# Mutating a minibinder against a bacterial DUF3127 protein

The target is a bacterial DUF3127 domain-containing protein.

Target sequence: MDLQLKGRVVQILEEQSGEGKNGPWRKRDFILEIPGKYPRKVCITQWGENIDAQAVQQNAEVTVSIDIQSREYKGNWYTDVKAWKVEQGSGNQQEQAPPPPSAEGFTIDKDFDDMDDDLPF

Starting binder: SEELIRELEKAKEEYTYLSEAERRAWRAALEAIRREGMTLNELMRRARRERNDSLMRATNMMYEIAWRLQ

Co-folded model of the target and the binder:
């Protein structure tokens, strides 16, 4: 099962890198804003060669294929959202809906958000 | 390294939601690391060059595992 998030890149954080016992590593986070009545931000991590191969740009509309996992540490759970593929939408402009198949329900729709959240249609 | 290989085998069991293609890619990546000494960066470059989504996804999961073993 593939999980995807669609949104706008609102912040790109500084890349981190280092040398480890398993070789050099690179990590970079970006913040994706998912539109809706209550826009939510998700911190998404790119590892290694993905950073160069899928250029994430400020304000770009993207569809991000992700994996989600959590780890426990001293009684606290930490969730990581990792991008394994980033696809550009219609560039930096929203002339059309993003390239998903007729993403009609993904536009900002105040009526759905305000009145009947039980029917996301 | 042997520690990395053991952790990648363990993680394979934990990722029960992977498709058969992704599981095959995971095993192929492990063999490349173990027998050929390939790095994760080399594997990812190969996966992207071949447009192999299953190998891309598998290799991507391995980056964080290798990083956390440090």
């Amino acid at each position: 099962m593939d999980l995807q998030l669609k949104g706008r890149v609102v912040q790109i954080l500084e890349e981190q890198s280092g040398e480890g016992k398993n070789g050099p590593w690179r990590k970079r986070d970006f913040i994706l804003e998912i539109p809706g009545k209550y826009p939510r931000k998700v911190c998404i991590t790119q590892w290694g060669e993905n950073i160069d191969a899928q250029a994430v740009q400020q304000n770009a509309e993207v569809t991000v294929s992700i994996d989600i996992q959590s780890r426990e540490y001293k009684g606290n759970w930490y969730t990581d959202v990792k991008a394994w593929k980033v696809e550009q939408g219609s560039g930096n402009q929203q002339e059309q809906a993003p390239p998903p198949p007729s993403a009609e329900g993904f536009t900002i729709d105040k009526d759905f958000d305000d009145m009947d959240d039980d029917l996301p249609f | 390294s042997e520690e990395l290989i053991r952790e990648l085998e363990k993680a394979k069991e934990e990722y029960t939601y992977l498709s058969e293609a992704e599981r095959r890619a995971w095993r192929a990546a492990l063999e490349a690391i173990r027998r050929e000494g390939m790095t994760l960066n080399e594997l990812m470059r190969r996966a992207r060059r071949e447009r192999n989504d299953s190998l891309m996804r598998a290799t991507n999961m391995m980056y964080e595992i290798a990083w956390r073993l440090q």

All structures and binding effects here are computed predictions, not measurements.

## 1. E3R, M44R, R57A, Q70K

Q: Is the E3R, M44R, R57A, Q70K variant predicted to bind less or more avidly than the starting design?

A: Far less avidly, and it cannot be placed reliably on the target. The replaced side chains include those forming salt bridges with target K21, D2 and D67, but no single mutation can be blamed. The start remains the working design.

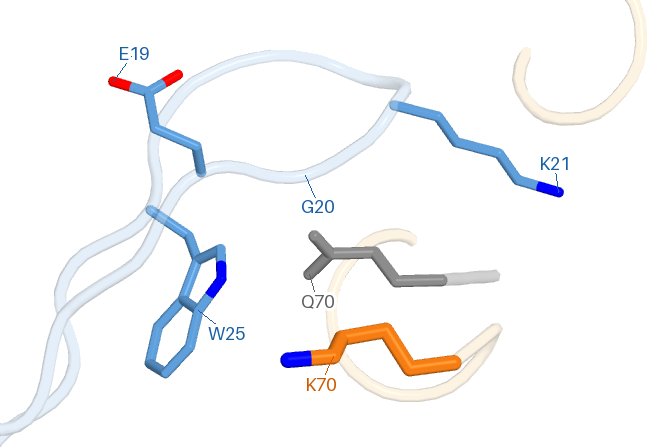
Q70K is overlaid on the earlier pose, old side chain gray and new orange, with target G20, K21 and W25 in blue. These views use one predicted model apiece and draw its polar contacts as dashes; the text goes by what most predictions agree on, which may be fewer bonds.

## 2. L4N, R57F, E64S, R68Q

Q: Would L4N, R57F, E64S and R68Q make predicted binding weaker or stronger?

A: Much weaker, most likely, with no dependable bound structure. Removing the charges that pair binder R57 with target D2 and D67, and binder E64 with target K82, may contribute.

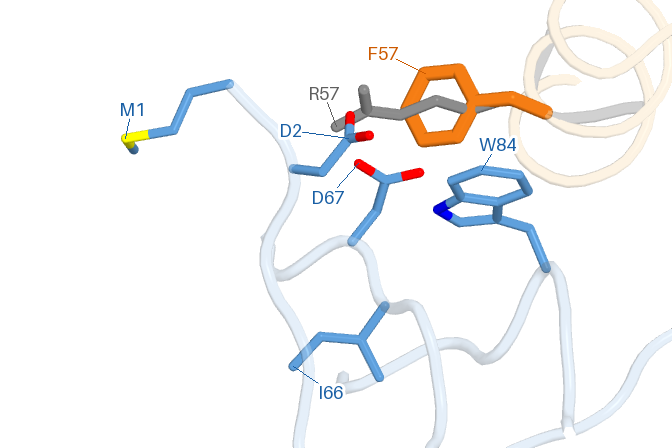
R57F is overlaid on the earlier pose near target D2, D67 and W84.

## 3. Q70N

Q: What is the net effect of Q70N on predicted binding?

A: A net gain. At the binder's tail, glutamine hydrogen-bonds to target W25. The shorter asparagine instead bonds to the backbone of target K21 and N22, still touching G20. Its reach may suit this loop better, although binder A66 loses a backbone bond to target N22. Q70N joins the working design.

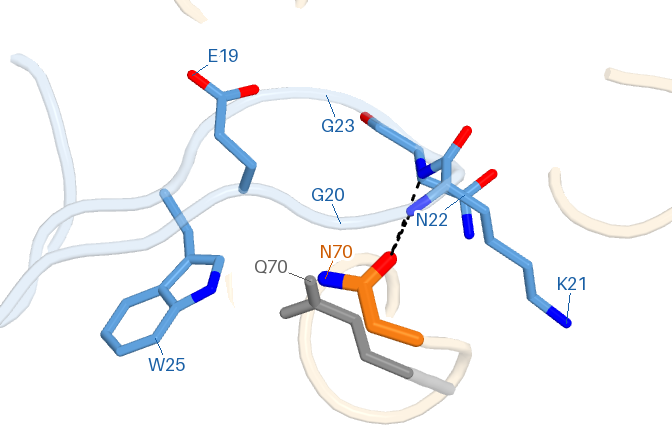
Q70N is shown with target G20, K21, N22 and W25.

## 4. L4S

Q: Does L4S sacrifice predicted binding strength?

A: Yes, strength falls. Leucine in the binder's first helix only grazes target N22. Serine hydrogen-bonds to it, while binder S1 stops doing so. Further hydrogen bonds appear elsewhere, so the contacts do not readily explain the loss.

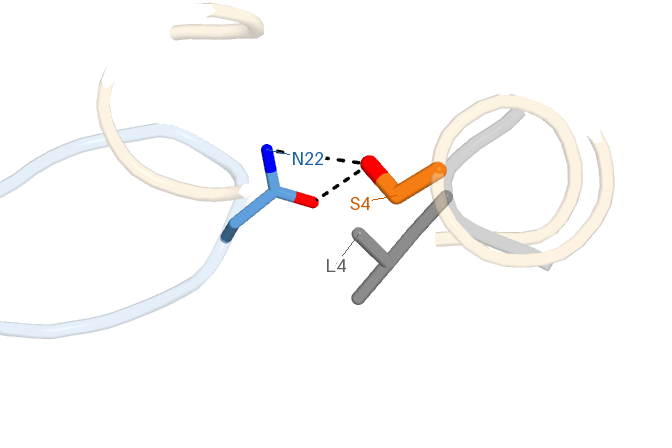
L4S is shown beside target N22.

## 5. N60L

Q: Is the N60L variant expected to bind less or more avidly than the working design?

A: Less avidly. In the binder's fourth helix, N60 hydrogen-bonds to target N50 and the A83 backbone. Leucine rests against target W47, K82 and W84 but can make neither bond, suggesting that added packing cannot replace them.

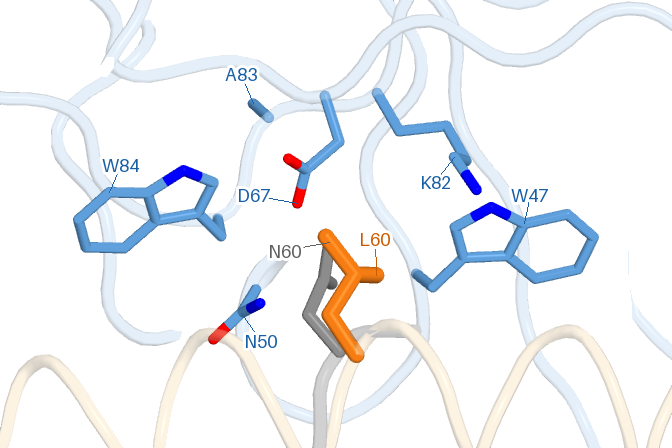
N60L is shown among target W47, N50, K82, A83 and W84.

## 6. R24E, N41D, M56F, W67M

Q: Would R24E, N41D, M56F and W67M weaken or strengthen modelled binding?

A: Weaken it, most likely. Binder D41 puts negative charge beside target E49, and position 56 leaves target K85 for N50 and A53. Binder M67 still meets target W25 and W47, without an aromatic ring, while position 24 has no lasting contact. The individual effects cannot be separated.

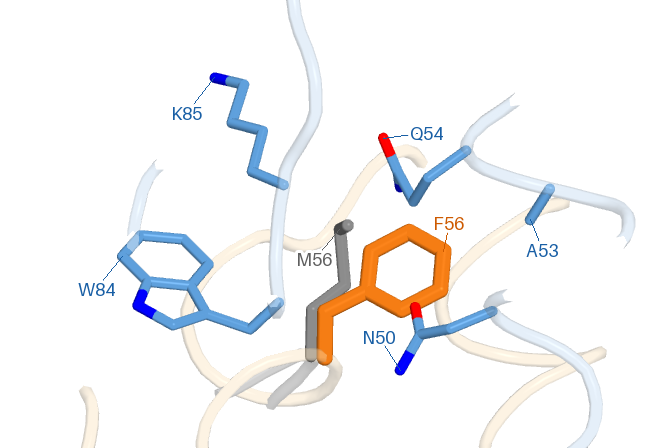
M56F is shown with target N50, A53, W84 and K85.

## 7. D53P

Q: What net effect on binding is computed for D53P?

A: A net loss. Proline keeps the contact with target W84 but gives up aspartate's salt bridge to K85. That missing charge pair is a plausible cause, and proline may also disturb the fourth helix.

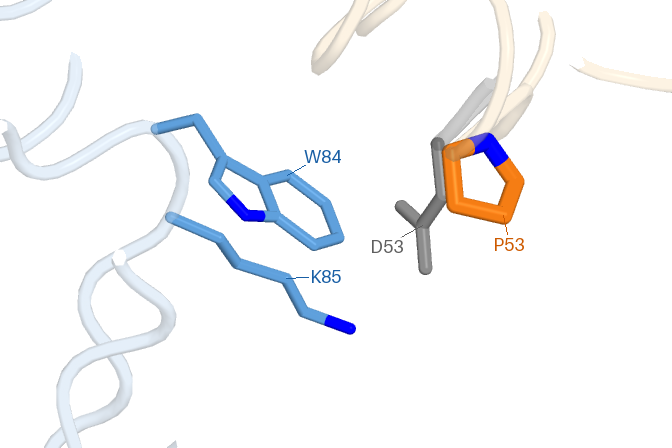
D53P is shown beside target W84 and K85.

## 8. A66D

Q: Is A66D predicted to cost binding strength?

A: No, strength is roughly preserved. Alanine in the fourth helix scarcely reaches target N22. Aspartate hydrogen-bonds to it, but binder S1 and N70 lose their bonds to that residue, perhaps an even trade. The working design keeps A66.

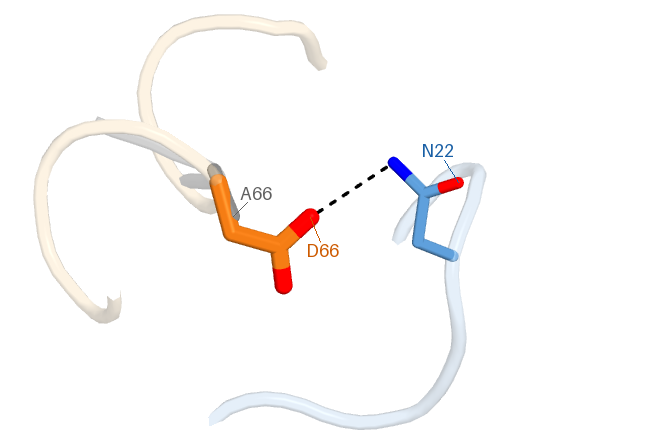
A66D is shown beside target N22.

## 9. L4Q

Q: Is the L4Q variant predicted to bind less or more avidly?

A: Far less avidly. Glutamine, like leucine, only brushes target N22, and the contacts leave the drop unexplained. Since serine also fares worse, a hydrophobic side chain here may support the binder's own fold.

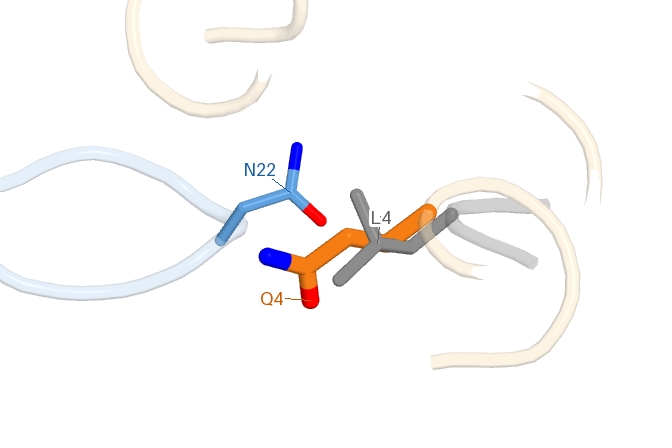
L4Q is shown beside target N22.

## 10. M44Q, N60F, A66M, R68Y

Q: Would predicted binding be weaker or stronger with M44Q, N60F, A66M and R68Y?

A: Much weaker, most likely. Binder F60 lacks the hydrogen bonds to target N50 and A83, echoing N60L. Position 68 exchanges a salt bridge with target D80 for a hydrogen bond to R71. Binder Q44 bonds to the target's E49 backbone and binder M66 leans on target N22, apparently without compensating.

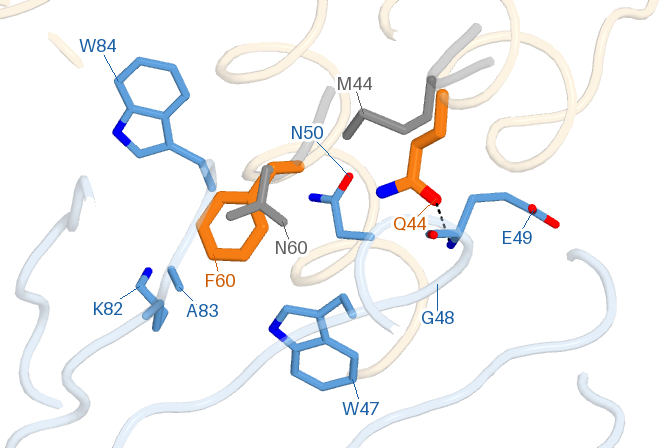
N60F and M44Q are shown with target W47, E49, N50, A83 and W84.

## 11. L4H

Q: What does L4H do to modelled binding overall?

A: It brings a net loss. Histidine hardly meets target N22 either, and neighboring binder E3 loses its salt bridge to target K21. This again suggests that polar replacements for L4 are unfavorable.

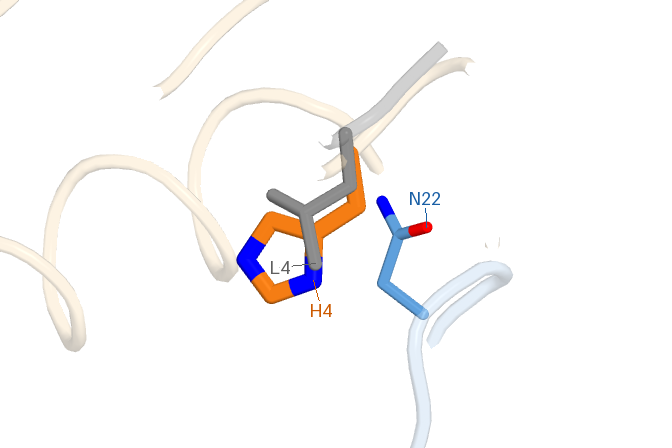
L4H is shown beside target N22.

## 12. R57I

Q: Does R57I give up predicted binding strength?

A: Yes, strength is sacrificed. From the fourth helix, arginine forms salt bridges with target D2 and D67 while lying against W84. Isoleucine keeps only the W84 contact, so this acidic patch appears to favor a long, positive side chain.

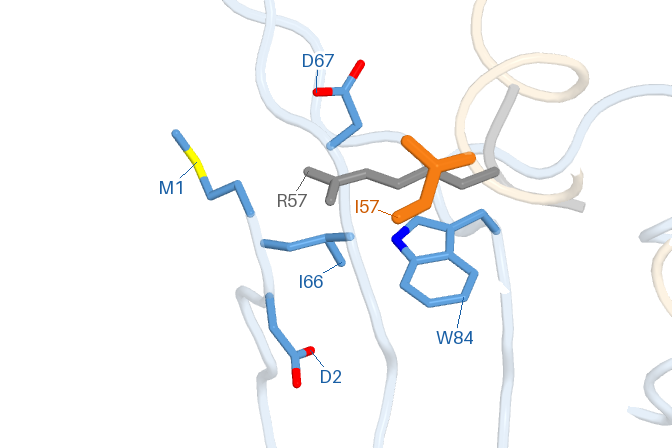
R57I is shown with target D2, D67 and W84.

## 13. M61L

Q: Is the M61L variant expected to bind less or more avidly?

A: More avidly. Both side chains rest against target D67, but the binder shifts and its R57 stops packing there. No new contact explains the gain, though the less flexible leucine may seat the fourth helix better. M61L joins the working design.

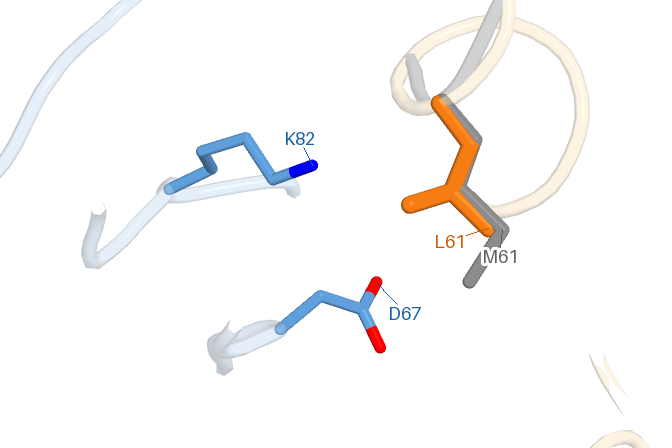
M61L is shown near target D67 and K82, with the old binder overlaid on the new pose.

## 14. N41D, N52S, L61I, N70Q

Q: Would N41D, N52S, L61I and N70Q leave computed binding weaker or stronger?

A: Weaker, most likely. The binder shifts, and its Q70 returns to target W25, abandoning the backbone bonds to K21 and N22. Undoing that earlier gain may contribute. Binder D41 sits by the like-charged target E49, binder I61 still touches target D67, and position 52 has no consistent partner.

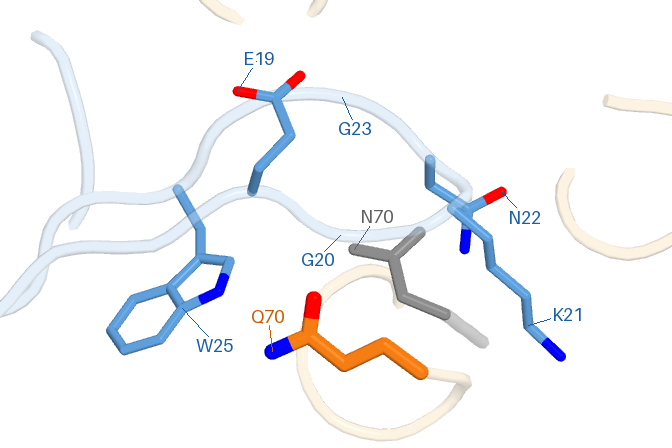
N70Q is shown with target G20, K21, N22 and W25.

## 15. N41D, A58V, W67Y, L69M

Q: What is the predicted net effect of N41D, A58V, W67Y and L69M?

A: A net gain in binding. Binder Y67 keeps an aromatic ring against target W25 and W47, and binder M69 adds packing against target K21. As the pose shifts, binder R48 leaves target A53 to hydrogen-bond with N50 and form a salt bridge with D52. Binder D41 lies near the like-charged target E49, and binder V58 makes no stable contact. No mutation can take sole credit, and all four enter the working design.

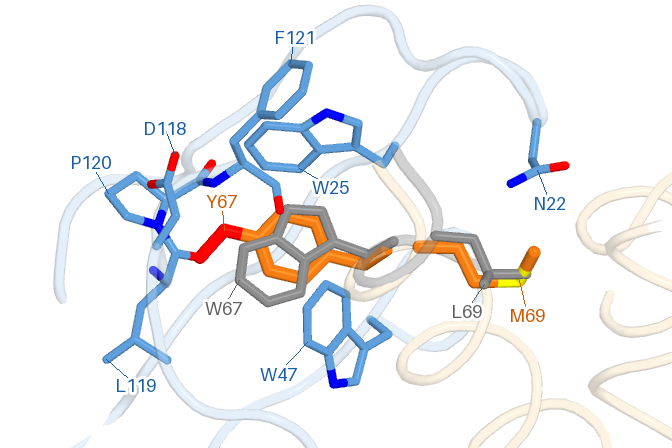
W67Y and L69M are shown with target N22, W25, W47 and D118 to F121, with the old binder overlaid on the new pose.

## 16. K12L

Q: Does K12L sacrifice modelled binding strength?

A: No, strength stays about the same. Neither side chain at this first-helix position steadily touches the target, although binder Y17 loses a hydrogen bond to target D67. The working design keeps K12.

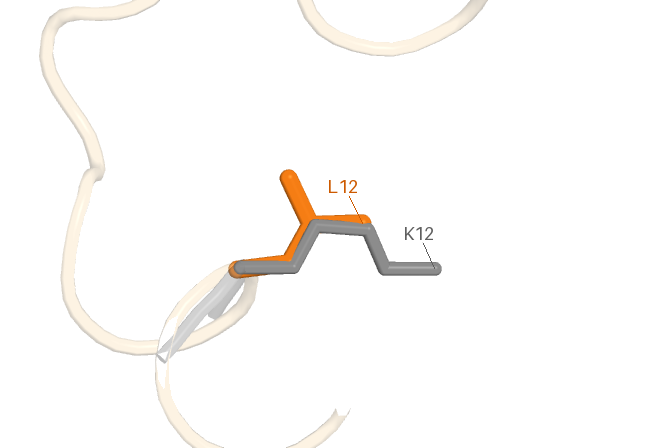
K12L is shown with no target residue near enough to draw.

## 17. E14D, D41E, R45I, M56F

Q: Is the E14D, D41E, R45I, M56F variant predicted to bind less or more avidly?

A: Less avidly. In the binder's third helix, E41 gains a salt bridge to target R26, but position 45 loses one to target E49. Position 56 swaps target K85 for N50, and position 14 has no lasting contact. The binder shifts, its R48 losing bonds to target N50 and D52, and its N60 the bond to target A83. These losses may together outweigh the gains.

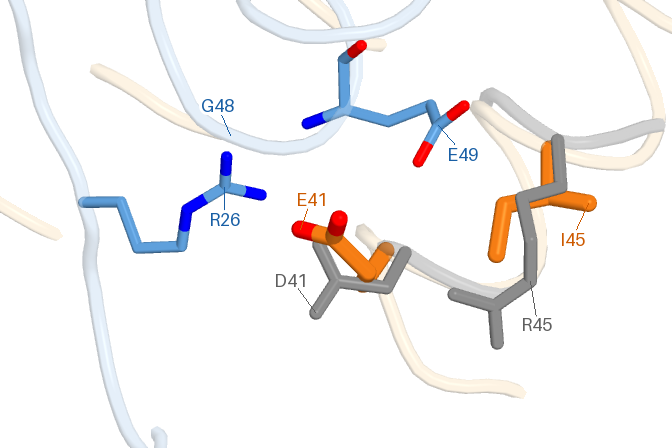
D41E and R45I are shown with target R26, G48 and E49.

## 18. L61V

Q: Would L61V make predicted binding weaker or stronger?

A: Weaker, most likely. Valine only skims target D67, where leucine packs against it. Its shorter reach and poorer fit to helices are plausible reasons. The working design keeps L61.

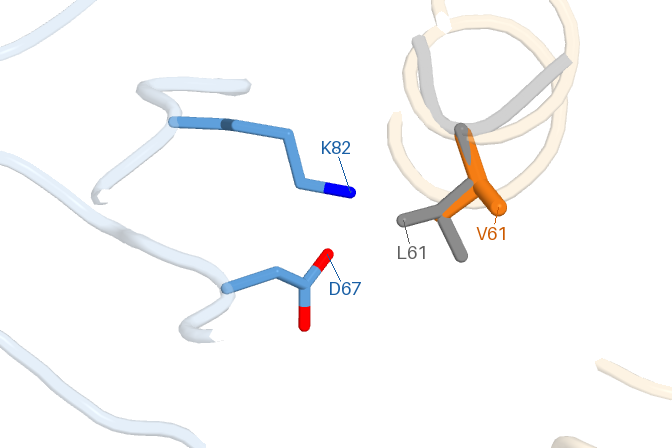
L61V is shown near target D67 and K82.

## What the predictions favor

The best design is variant 15, which carries N41D, A58V, M61L, W67Y, L69M and Q70N. It is predicted to bind far better than the start, with a confidently modelled interface.

Final binder: SEELIRELEKAKEEYTYLSEAERRAWRAALEAIRREGMTLDELMRRARRERNDSLMRVTNLMYEIAYRMN

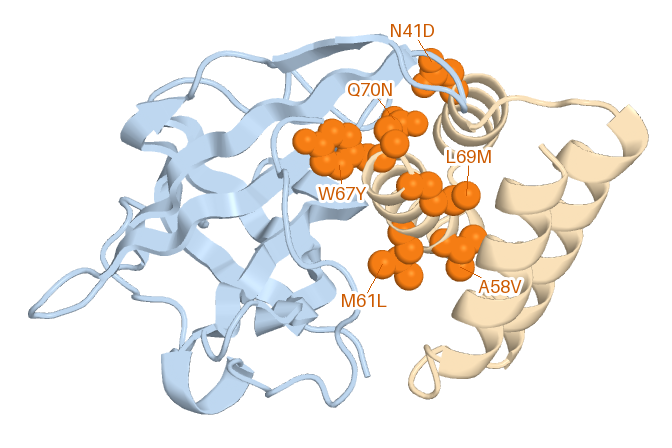
The whole complex shows the target in pale blue and the binder in pale orange, with side chains changed from the start as orange spheres.

The binder's fourth helix carries most of the interface. The predictions favor an acid at 53 facing target K85, arginine at 57 for target D2 and D67, a hydrogen-bonding asparagine at 60 for target N50 and A83, and leucine at 61 against target D67. At 70, they prefer asparagine's short amide beside the target's G20 to N22 loop.

The best design also has an aromatic ring at 67 against target W25 and W47, and salt bridges from binder R45, R48, E64 and R68 to target E49, D52, K82 and D80, respectively. No single mutation tests these.

The predictions argue against polar replacements at binder position 4, proline at 53, hydrophobic substitutes at 57 or 60, and valine at 61. Extra contacts alone do not ensure better predicted binding, especially when existing salt bridges or hydrogen bonds are the price.